The binder covers a mostly helical surface of PatD, a heterocyst frequency control protein from Nostocales. This surface takes in a short loop and mixes hydrophobic side chains with charged and polar ones.

Target sequence: MSLNREKYQALANLLGQLHSDATNNLLEAATLRSRLASLQQFFGQQIAPLTEVESREQSYRTEISKQLRLLEIDVMFFQGARQQSTAQARLETICDRLTTLVQYCDAILQP

The starting design is a helical minibinder of 73 residues: MSKEWKELKKQVLDEVYDKMFDELKKEFPNASDKEIKKVLKEFKKKFDSADEDGLAETIEKLIKELQEELEAQ

In silico complex, binder last:
């Protein structure tokens, strides 16, 4: 059993919690940004430094890193939305990206 | 290292540019495509010069500046 699995499971759990809260419209934009900053820090400190990973895991890890950066941008646009229809569309984009991120974590966790 | 960051930054910028154009057009329907592209050109320049450590704060400021500039038109 790789110790890496526990870290990807932890990331998936954090992403899933954020997805649930965002889908239920439970978070203000500032809180959403703060939780995303914590996710970025967790990834950078616990996952990105992992060595001796297989090519498949490395590919997913690179994609997770990219998607976390794009998610950061999504949240900033959500915070800056001036129309309700725009805010709702940006929140939907955030939720879709969170789903994708969870799927990438799950893919790494599959044998 | 700087090559990996540079490539990631470019991919983020390309997707963000397309997203920003669509969203700003919805918010400012009277602004022409050229006006929106002009302000996004400044965003791209500032994004390209941003440090990885200060990127989030820089992007937040740029989004607010873009909205204010288009509102003034």
């Amino acid at each position: 059993m790789s110790l890496n699995r526990e870290k990807y499971q932890a990331l998936a759990n954090l992403l899933g919690q954020l997805h649930s809260d965002a889908t239920n419209n439970l978070l203000e934009a500032a809180t959403l940004r703060s939780r995303l900053a914590s996710l970025q820090q967790f990834f950078g400190q616990q996952i990105a430094p992992l060595t001796e990973v297989e090519s498949r895991e490395q590919s997913y890890r690179t994609e997770i890193s990219k998607q976390l950066r794009l998610l950061e941008i999504d949240v900033m646009f959500f915070q800056g939305a001036r129309q309700q229809s725009t805010a709702q569309a940006r929140l939907e984009t955030i939720c879709d990206r969170l789903t994708t991120l969870v799927q990438y974590c799950d893919a790494i966790l599959q044998p | 290292m700087s090559k990996e960051w540079k490539e990631l930054k470019k991919q983020v910028l390309d997707e963000v540019y397309d997203k920003m154009f669509d969203e700003l057009k919805k918010e400012f329907p009277n602004a022409s495509d050229k006006e929106i592209k002009k302000v996004l050109k400044e965003f791209k320049k500032k994004f390209d010069s941003a440090d990885e450590d200060g990127l989030a704060e820089t992007i937040e400021k740029l989004i607010k500046e873009l909205q204010e500039e288009l509102e003034a038109q």

All structures and changes in binding described here come from a computer model, and none was measured experimentally. Each round mutates the current lead, initially the starting design, and is judged against it. Mutations are always in the binder.

Round 1. What happens when W5V puts a small branched side chain in place of a tryptophan in helix 1?

Result: Predicted binding is reduced, and Trp5 stays. Neither version can be placed reliably on the target, so contacts offer no explanation.

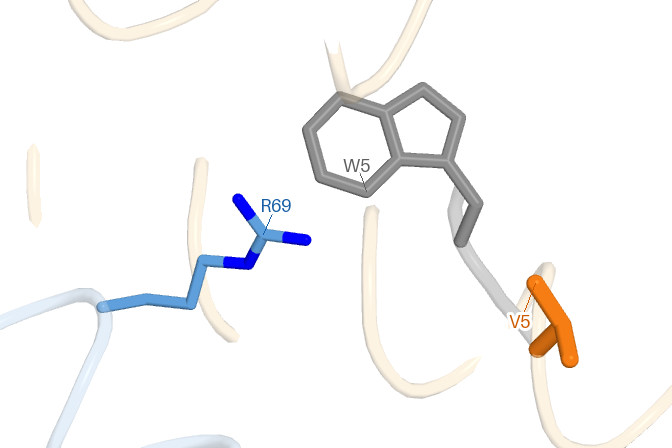
W5V near target Arg69, with the old side chain in gray, the new one in orange and the target residue in blue. In every panel, a dashed line is a polar contact in that particular model; the text goes by what most predictions agree on, which may be fewer bonds.

Round 2. How does the charge reversal E23R, also in helix 1, fare?

Result: The variant is less likely to bind, by the model, and is dropped. Its position on PatD remains uncertain, leaving the cause unknown.

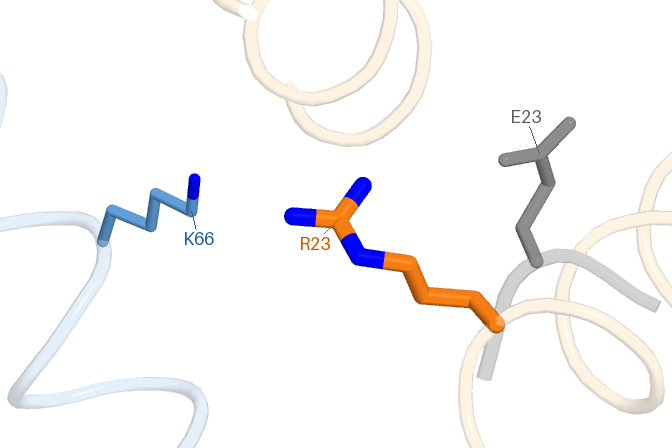
E23R near target Lys66, with the old binder superimposed on the new pose.

Round 3. What does the same reversal do in a loop, as E52R?

Result: Predicted binding is essentially unchanged. The model settles on no dependable arrangement with either residue, and the starting design remains the current lead.

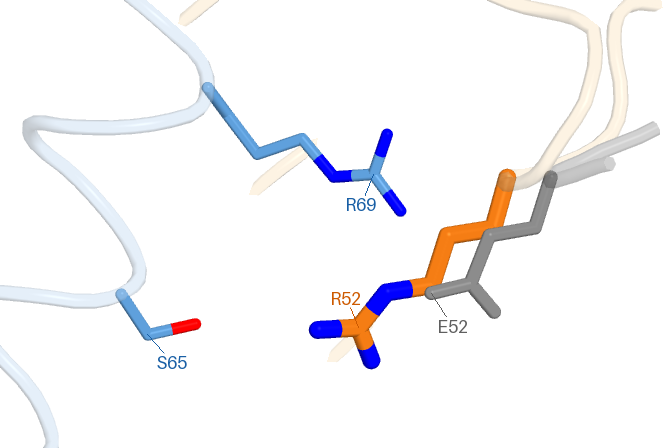
E52R with target Ser65 and Arg69.

Round 4. What follows when I59V trims one carbon from a side chain in helix 3?

Result: There is a large predicted gain, and this variant becomes the current lead. The binder now takes a well-defined position, with Val59 against the target's hydrophobic Ile73 and Phe77. Valine may fit where isoleucine is slightly too bulky, though there is no trustworthy earlier structure to compare.

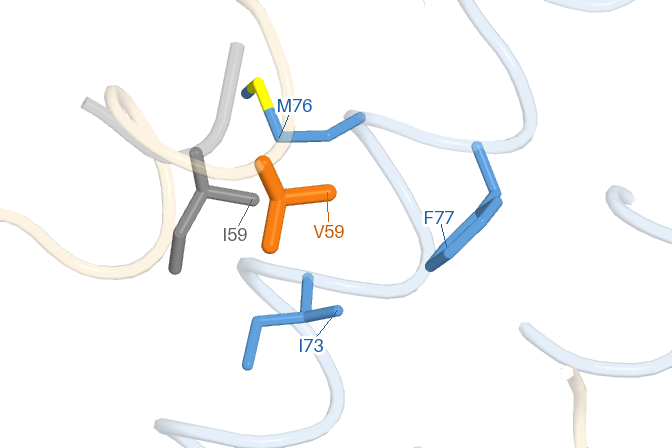
I59V with target Ile73, Met76 and Phe77.

Round 5. What is the effect of L8W and K26L together in helix 1?

Result: The variant is expected to be a much weaker binder and is discarded. In the current lead, Leu8 rests against target Arg69 and Leu70, while Lys26 makes a backbone hydrogen bond to target Gln83. After mutation the placement becomes uncertain. Tryptophan might crowd its site, but either mutation could be responsible.

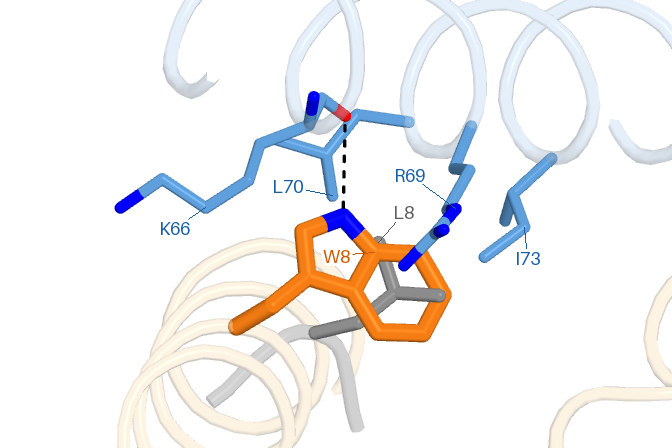
L8W with target Lys66, Arg69, Leu70 and Ile73.

Round 6. What if E4S and E27N remove two negative charges from helix 1?

Result: Predicted binding is sharply reduced, so both glutamates stay. Glu4 only grazes target Thr62, whereas Glu27 lies against target Arg82 and Gln83 and hydrogen-bonds to the Arg82 backbone. The variant cannot be positioned reliably. Losing Glu27 seems the likelier cause, although the pair does not isolate it.

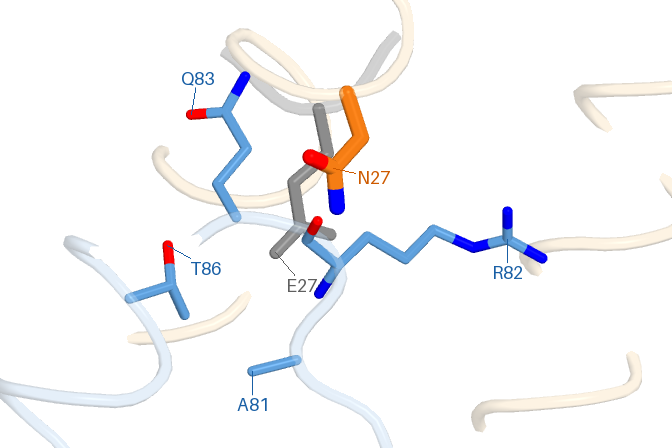
E27N with target Ala81, Arg82, Gln83 and Thr86, the variant overlaid on the earlier design's pose.

Round 7. How does the binder respond to E23D in helix 1 with E60F in helix 3?

Result: Predicted binding is improved, and both mutations join the current lead. The shorter Asp23 keeps the contact with target Thr86 and the salt bridge to target Arg90. Phe60 gives up a salt bridge to target Arg33 and a hydrogen bond to target Gln79, and lies against that glutamine and target Met76. Elsewhere, binder Lys19 now meets Arg90, and binder Lys26 reaches Thr86. An aromatic ring plausibly suits the greasy methionine, but the credit cannot be divided between the mutations.

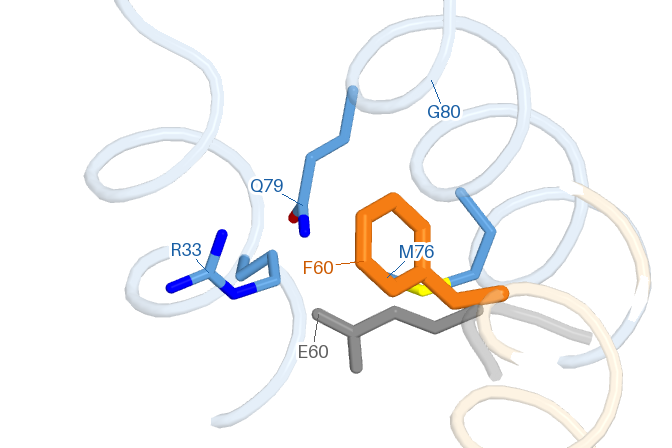
E60F with target Arg33, Met76, Gln79 and Gly80.

Round 8. What comes of enlarging two helix 1 residues through V16L and D23Y?

Result: The predicted loss is large, and neither is kept. Leu16 touches target Ile73 as well as Phe77, valine's partner. Tyr23 hydrogen-bonds to the target backbone at Phe77, Gly80 and Ala81, but the salt bridge to Arg90 disappears, as does binder Gln11's hydrogen bond to target Lys66. The lost charge pairing or the added bulk may outweigh the new contacts.

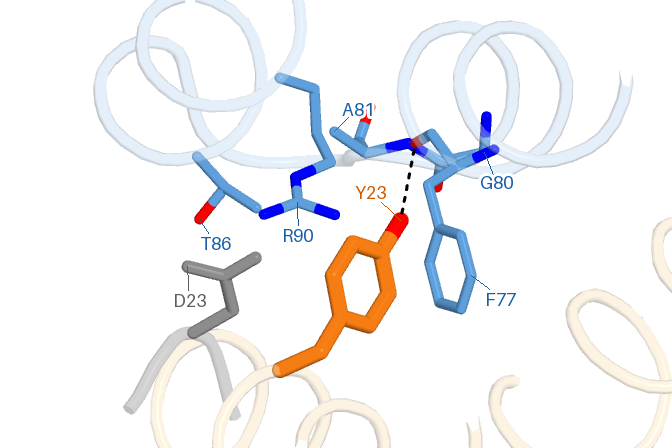
D23Y with target Phe77, Gly80, Ala81, Thr86 and Arg90.

Round 9. How does E71W, near the end of helix 3, compare?

Result: By the model, this variant is far less likely to bind, so Glu71 remains. The glutamate forms a salt bridge with target Arg82, which tryptophan merely brushes. This suggests that an opposite charge serves better here than a broad hydrophobic surface.

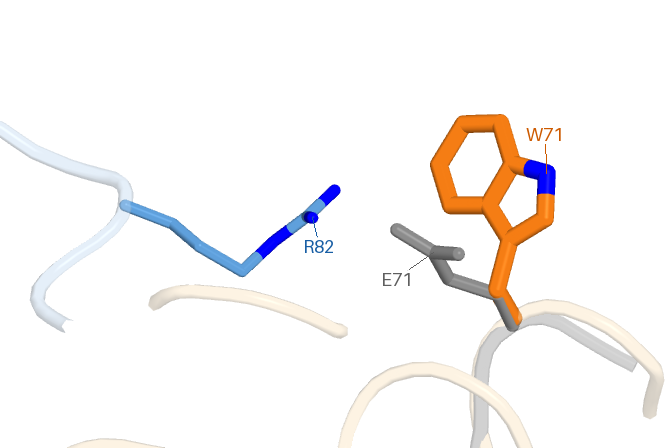
E71W with target Arg82.

Round 10. What do I63A and E71K do together in helix 3?

Result: Predicted binding is greatly reduced, and the pair is dropped. Ala63 still touches target Phe77, though with less side chain than isoleucine. Lys71 replaces the salt bridge to target Arg82 with a nearby like charge, and helix 1 contacts shift. Losing that bridge would fit round 9 too, but the smaller residue at 63 may contribute.

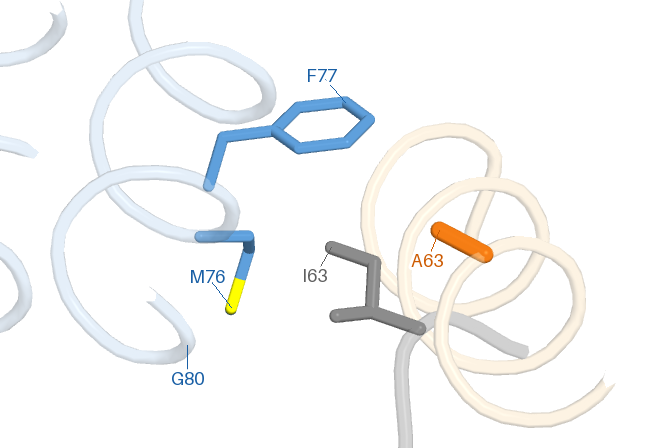
I63A with target Met76, Phe77 and Gly80.

Round 11. What happens when K19I makes a helix 1 position hydrophobic?

Result: Predicted binding stays about level, and Lys19 is retained. Isoleucine keeps lysine's contact with target Arg90 without the like charge, and also reaches target Phe77. Binder Val59, however, loses touch with Phe77, so the changes may cancel.

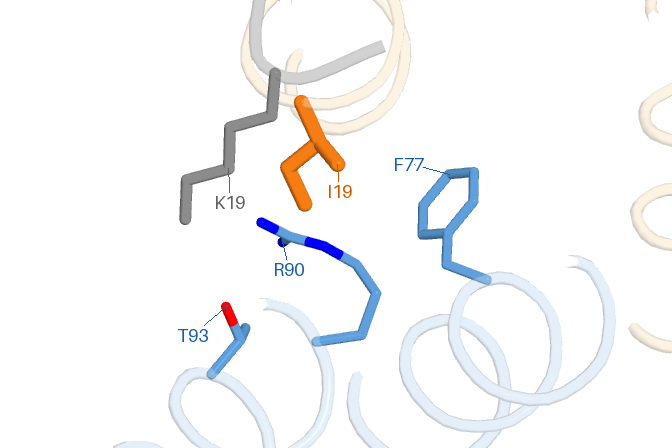
K19I with target Phe77, Arg90 and Thr93.

Round 12. What does the helix 1 charge reversal E27R bring?

Result: It brings a large predicted loss and is set aside. Glu27 hydrogen-bonds to the target backbone at Arg82 and Gln83, and to target Thr86. With arginine, the model no longer places the binder with confidence. A carboxylate can accept hydrogen bonds from this loop, whereas arginine is a donor and may also be repelled by Arg82.

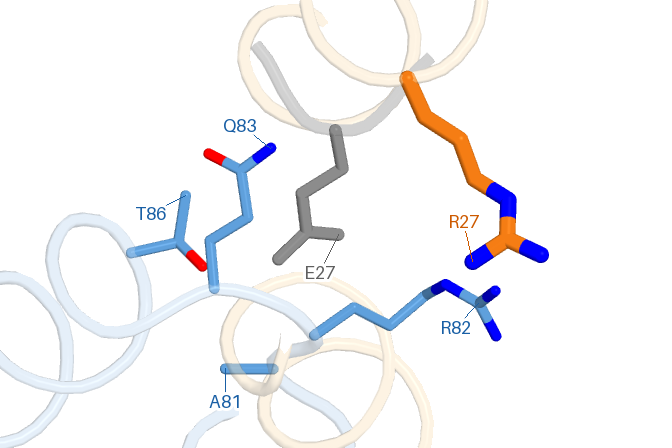
E27R with target Ala81, Arg82, Gln83 and Thr86, the variant overlaid on the earlier design's pose.

Round 13. How does a large aromatic in helix 1, K19W, fare?

Result: The variant is about as likely to bind, by the model, and is not adopted. Trp19 lies against target Phe77 and Arg90 and removes the like charge, while binder Glu27 loses its hydrogen bond to target Gln83. Together with round 11, this suggests a tolerant position.

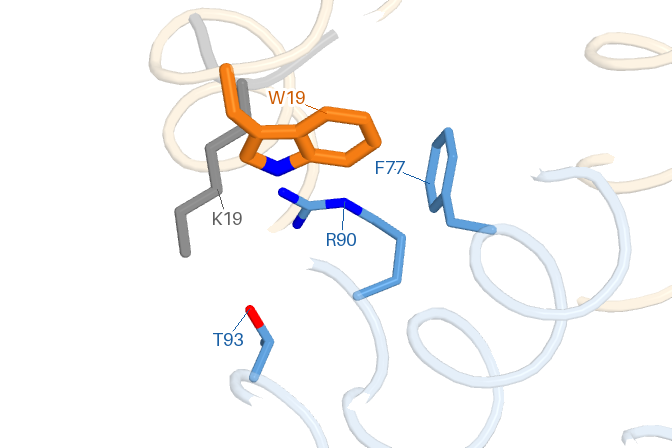
K19W with target Phe77, Arg90 and Thr93.

Round 14. What if E52Y puts an aromatic residue in the binder's loop?

Result: A weaker binder is expected, so Glu52 stays. Tyrosine leans on target Arg69 and makes a backbone hydrogen bond to it, but the salt bridge with that arginine is gone. In this pose, the charge pair appears to be worth more.

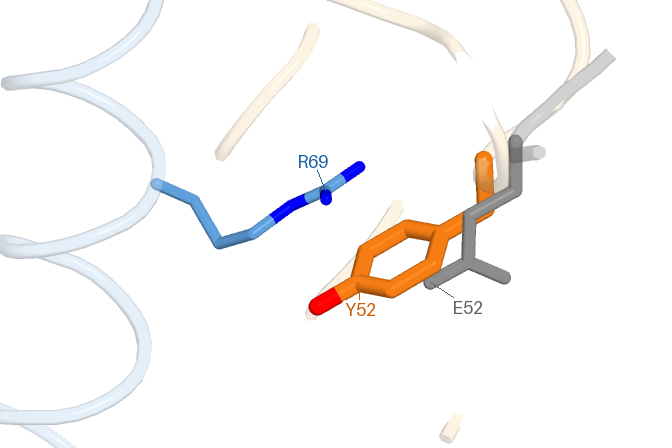
E52Y with target Arg69.

Round 15. What is the effect of Q67D, which adds an acid to helix 3?

Result: Predicted binding is much reduced, and Gln67 is kept. The glutamine hydrogen-bonds to the backbone of target Gly80 and rests against target Arg82, while the variant has no dependable placement. Aspartate is shorter and lacks the amide's hydrogen bond donor, so it probably cannot make the same link.

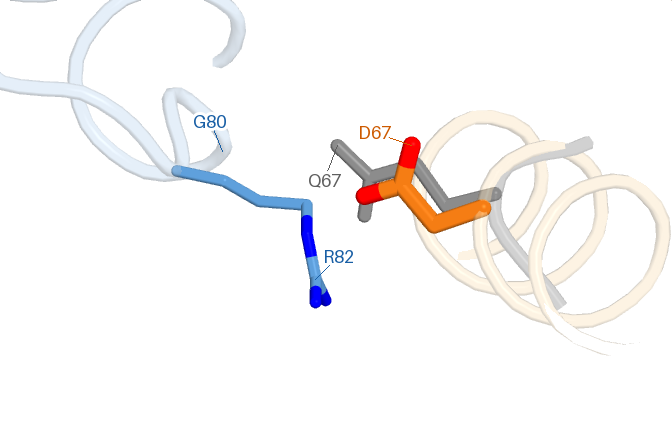
Q67D with target Gly80 and Arg82.

Round 16. What follows when F60Y adds a hydroxyl to a ring in helix 3?

Result: Predicted binding is practically unchanged, and Phe60 remains. Tyrosine preserves the contacts with target Met76 and Gln79 and adds one with Gly80. The shared ring seems to matter more than the hydroxyl.

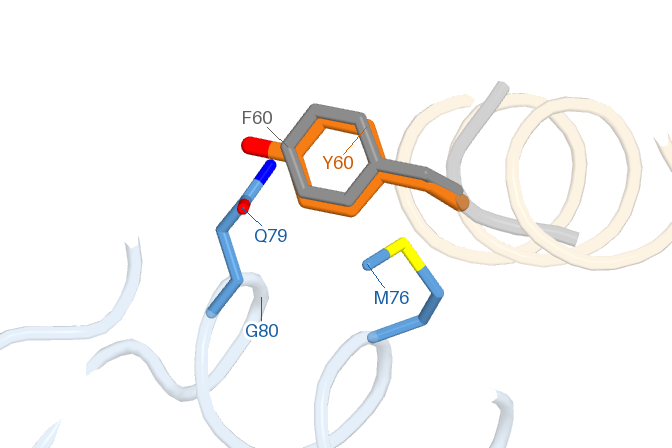
F60Y with target Met76, Gln79 and Gly80.

Round 17. How does V16N, from hydrophobic to polar in helix 1, compare?

Result: The variant is expected to be a stronger binder and becomes the current lead. Asn16 keeps valine's contact with target Phe77 and adds a hydrogen bond to target Arg90, although binder Glu27 loses its bond to target Gln83. A small amide probably suits this border between an aromatic ring and a charged group.

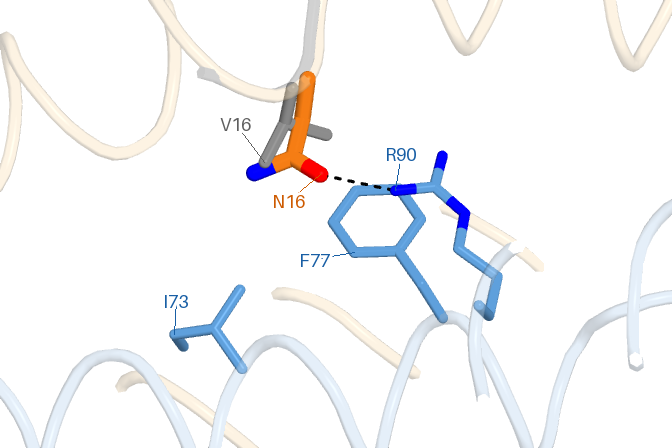
V16N with target Ile73, Phe77 and Arg90.

Round 18. What does A56E, a longer and charged residue in helix 3, do?

Result: There is no clear predicted gain or loss, so Ala56 stays. Both residues touch target Glu72 and Met76. Glutamate brings a like charge near Glu72, perhaps tolerated because its flexible tip can turn toward water.

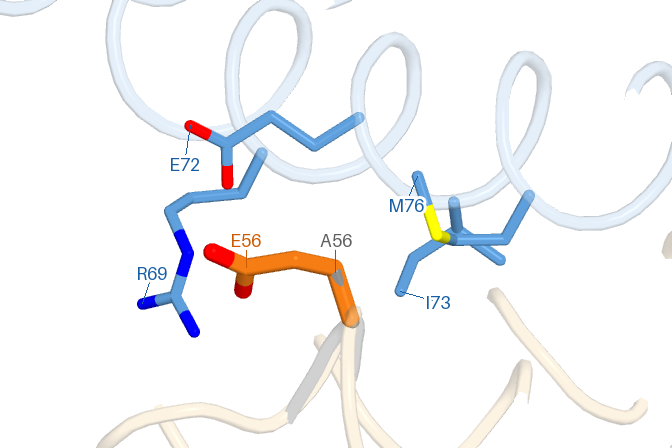
A56E with target Arg69, Glu72, Ile73 and Met76.

Round 19. What happens when L55Y and V59W place two aromatics in helix 3?

Result: The variant is far less likely to bind, by the model, and is discarded. Tyr55 keeps leucine's contact with target Ile73 and adds a hydrogen bond to the backbone of target Arg69. Trp59 touches target Ile73 and Phe77, as valine does. These contacts do not explain the loss. Crowding at 59 would agree with round 4, but neither mutation is tested alone.

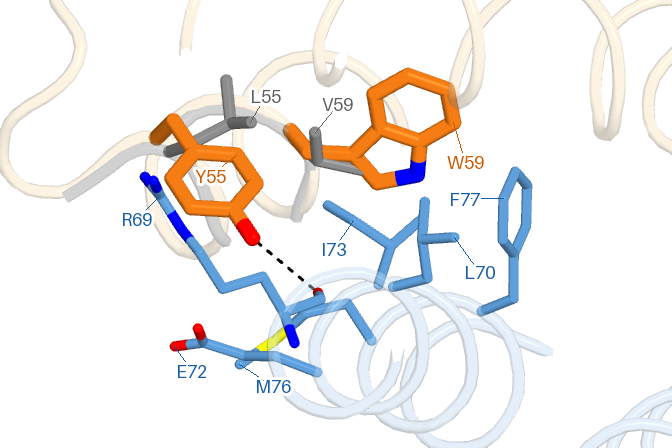
L55Y and V59W with target Arg69, Leu70, Glu72, Ile73, Met76 and Phe77.

The best design of the series carries V16N, E23D, I59V and E60F. It has a confidently modelled interface and is expected to be a much stronger binder than the starting design.

Final sequence: MSKEWKELKKQVLDENYDKMFDDLKKEFPNASDKEIKKVLKEFKKKFDSADEDGLAETVFKLIKELQEELEAQ

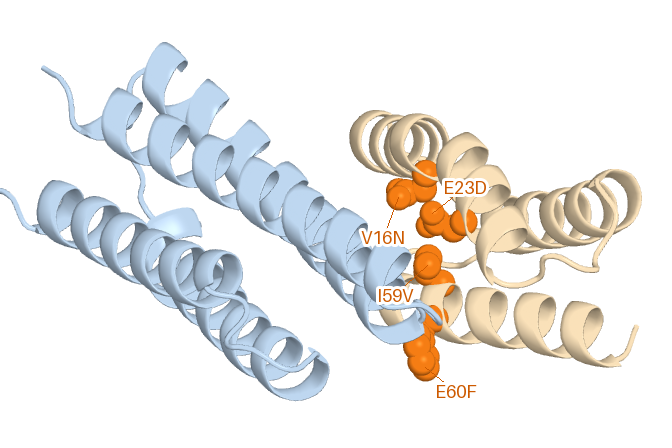
The whole final complex, with the target in pale blue, the binder in pale orange and the side chains that differ from the start as orange spheres.

The predictions favor a binder that covers the target's Leu70, Ile73, Met76 and Phe77 with hydrophobic side chains from two helices, here Leu8, Val12, Met20, Leu55, Val59, Phe60 and Ile63. Size appears critical at binder position 59, where valine far outranks isoleucine. Position 60 accepts phenylalanine or tyrosine, and positions 19 and 56 tolerate the substitutions tried.

Around that patch, the predictions favor polar partners for the target's arginines: binder Glu52 for Arg69, Glu71 for Arg82, and Asn16 together with an acid at 23 for Arg90. Binder Glu27 and Gln67 supply hydrogen bonds to the target backbone in and beside its loop. The model disfavors removing or reversing these acids and replacing Gln67 with aspartate. Extra bulk at binder positions 8, 16, 55 and 59 also calls for caution, although for the first three the evidence comes only from paired mutations.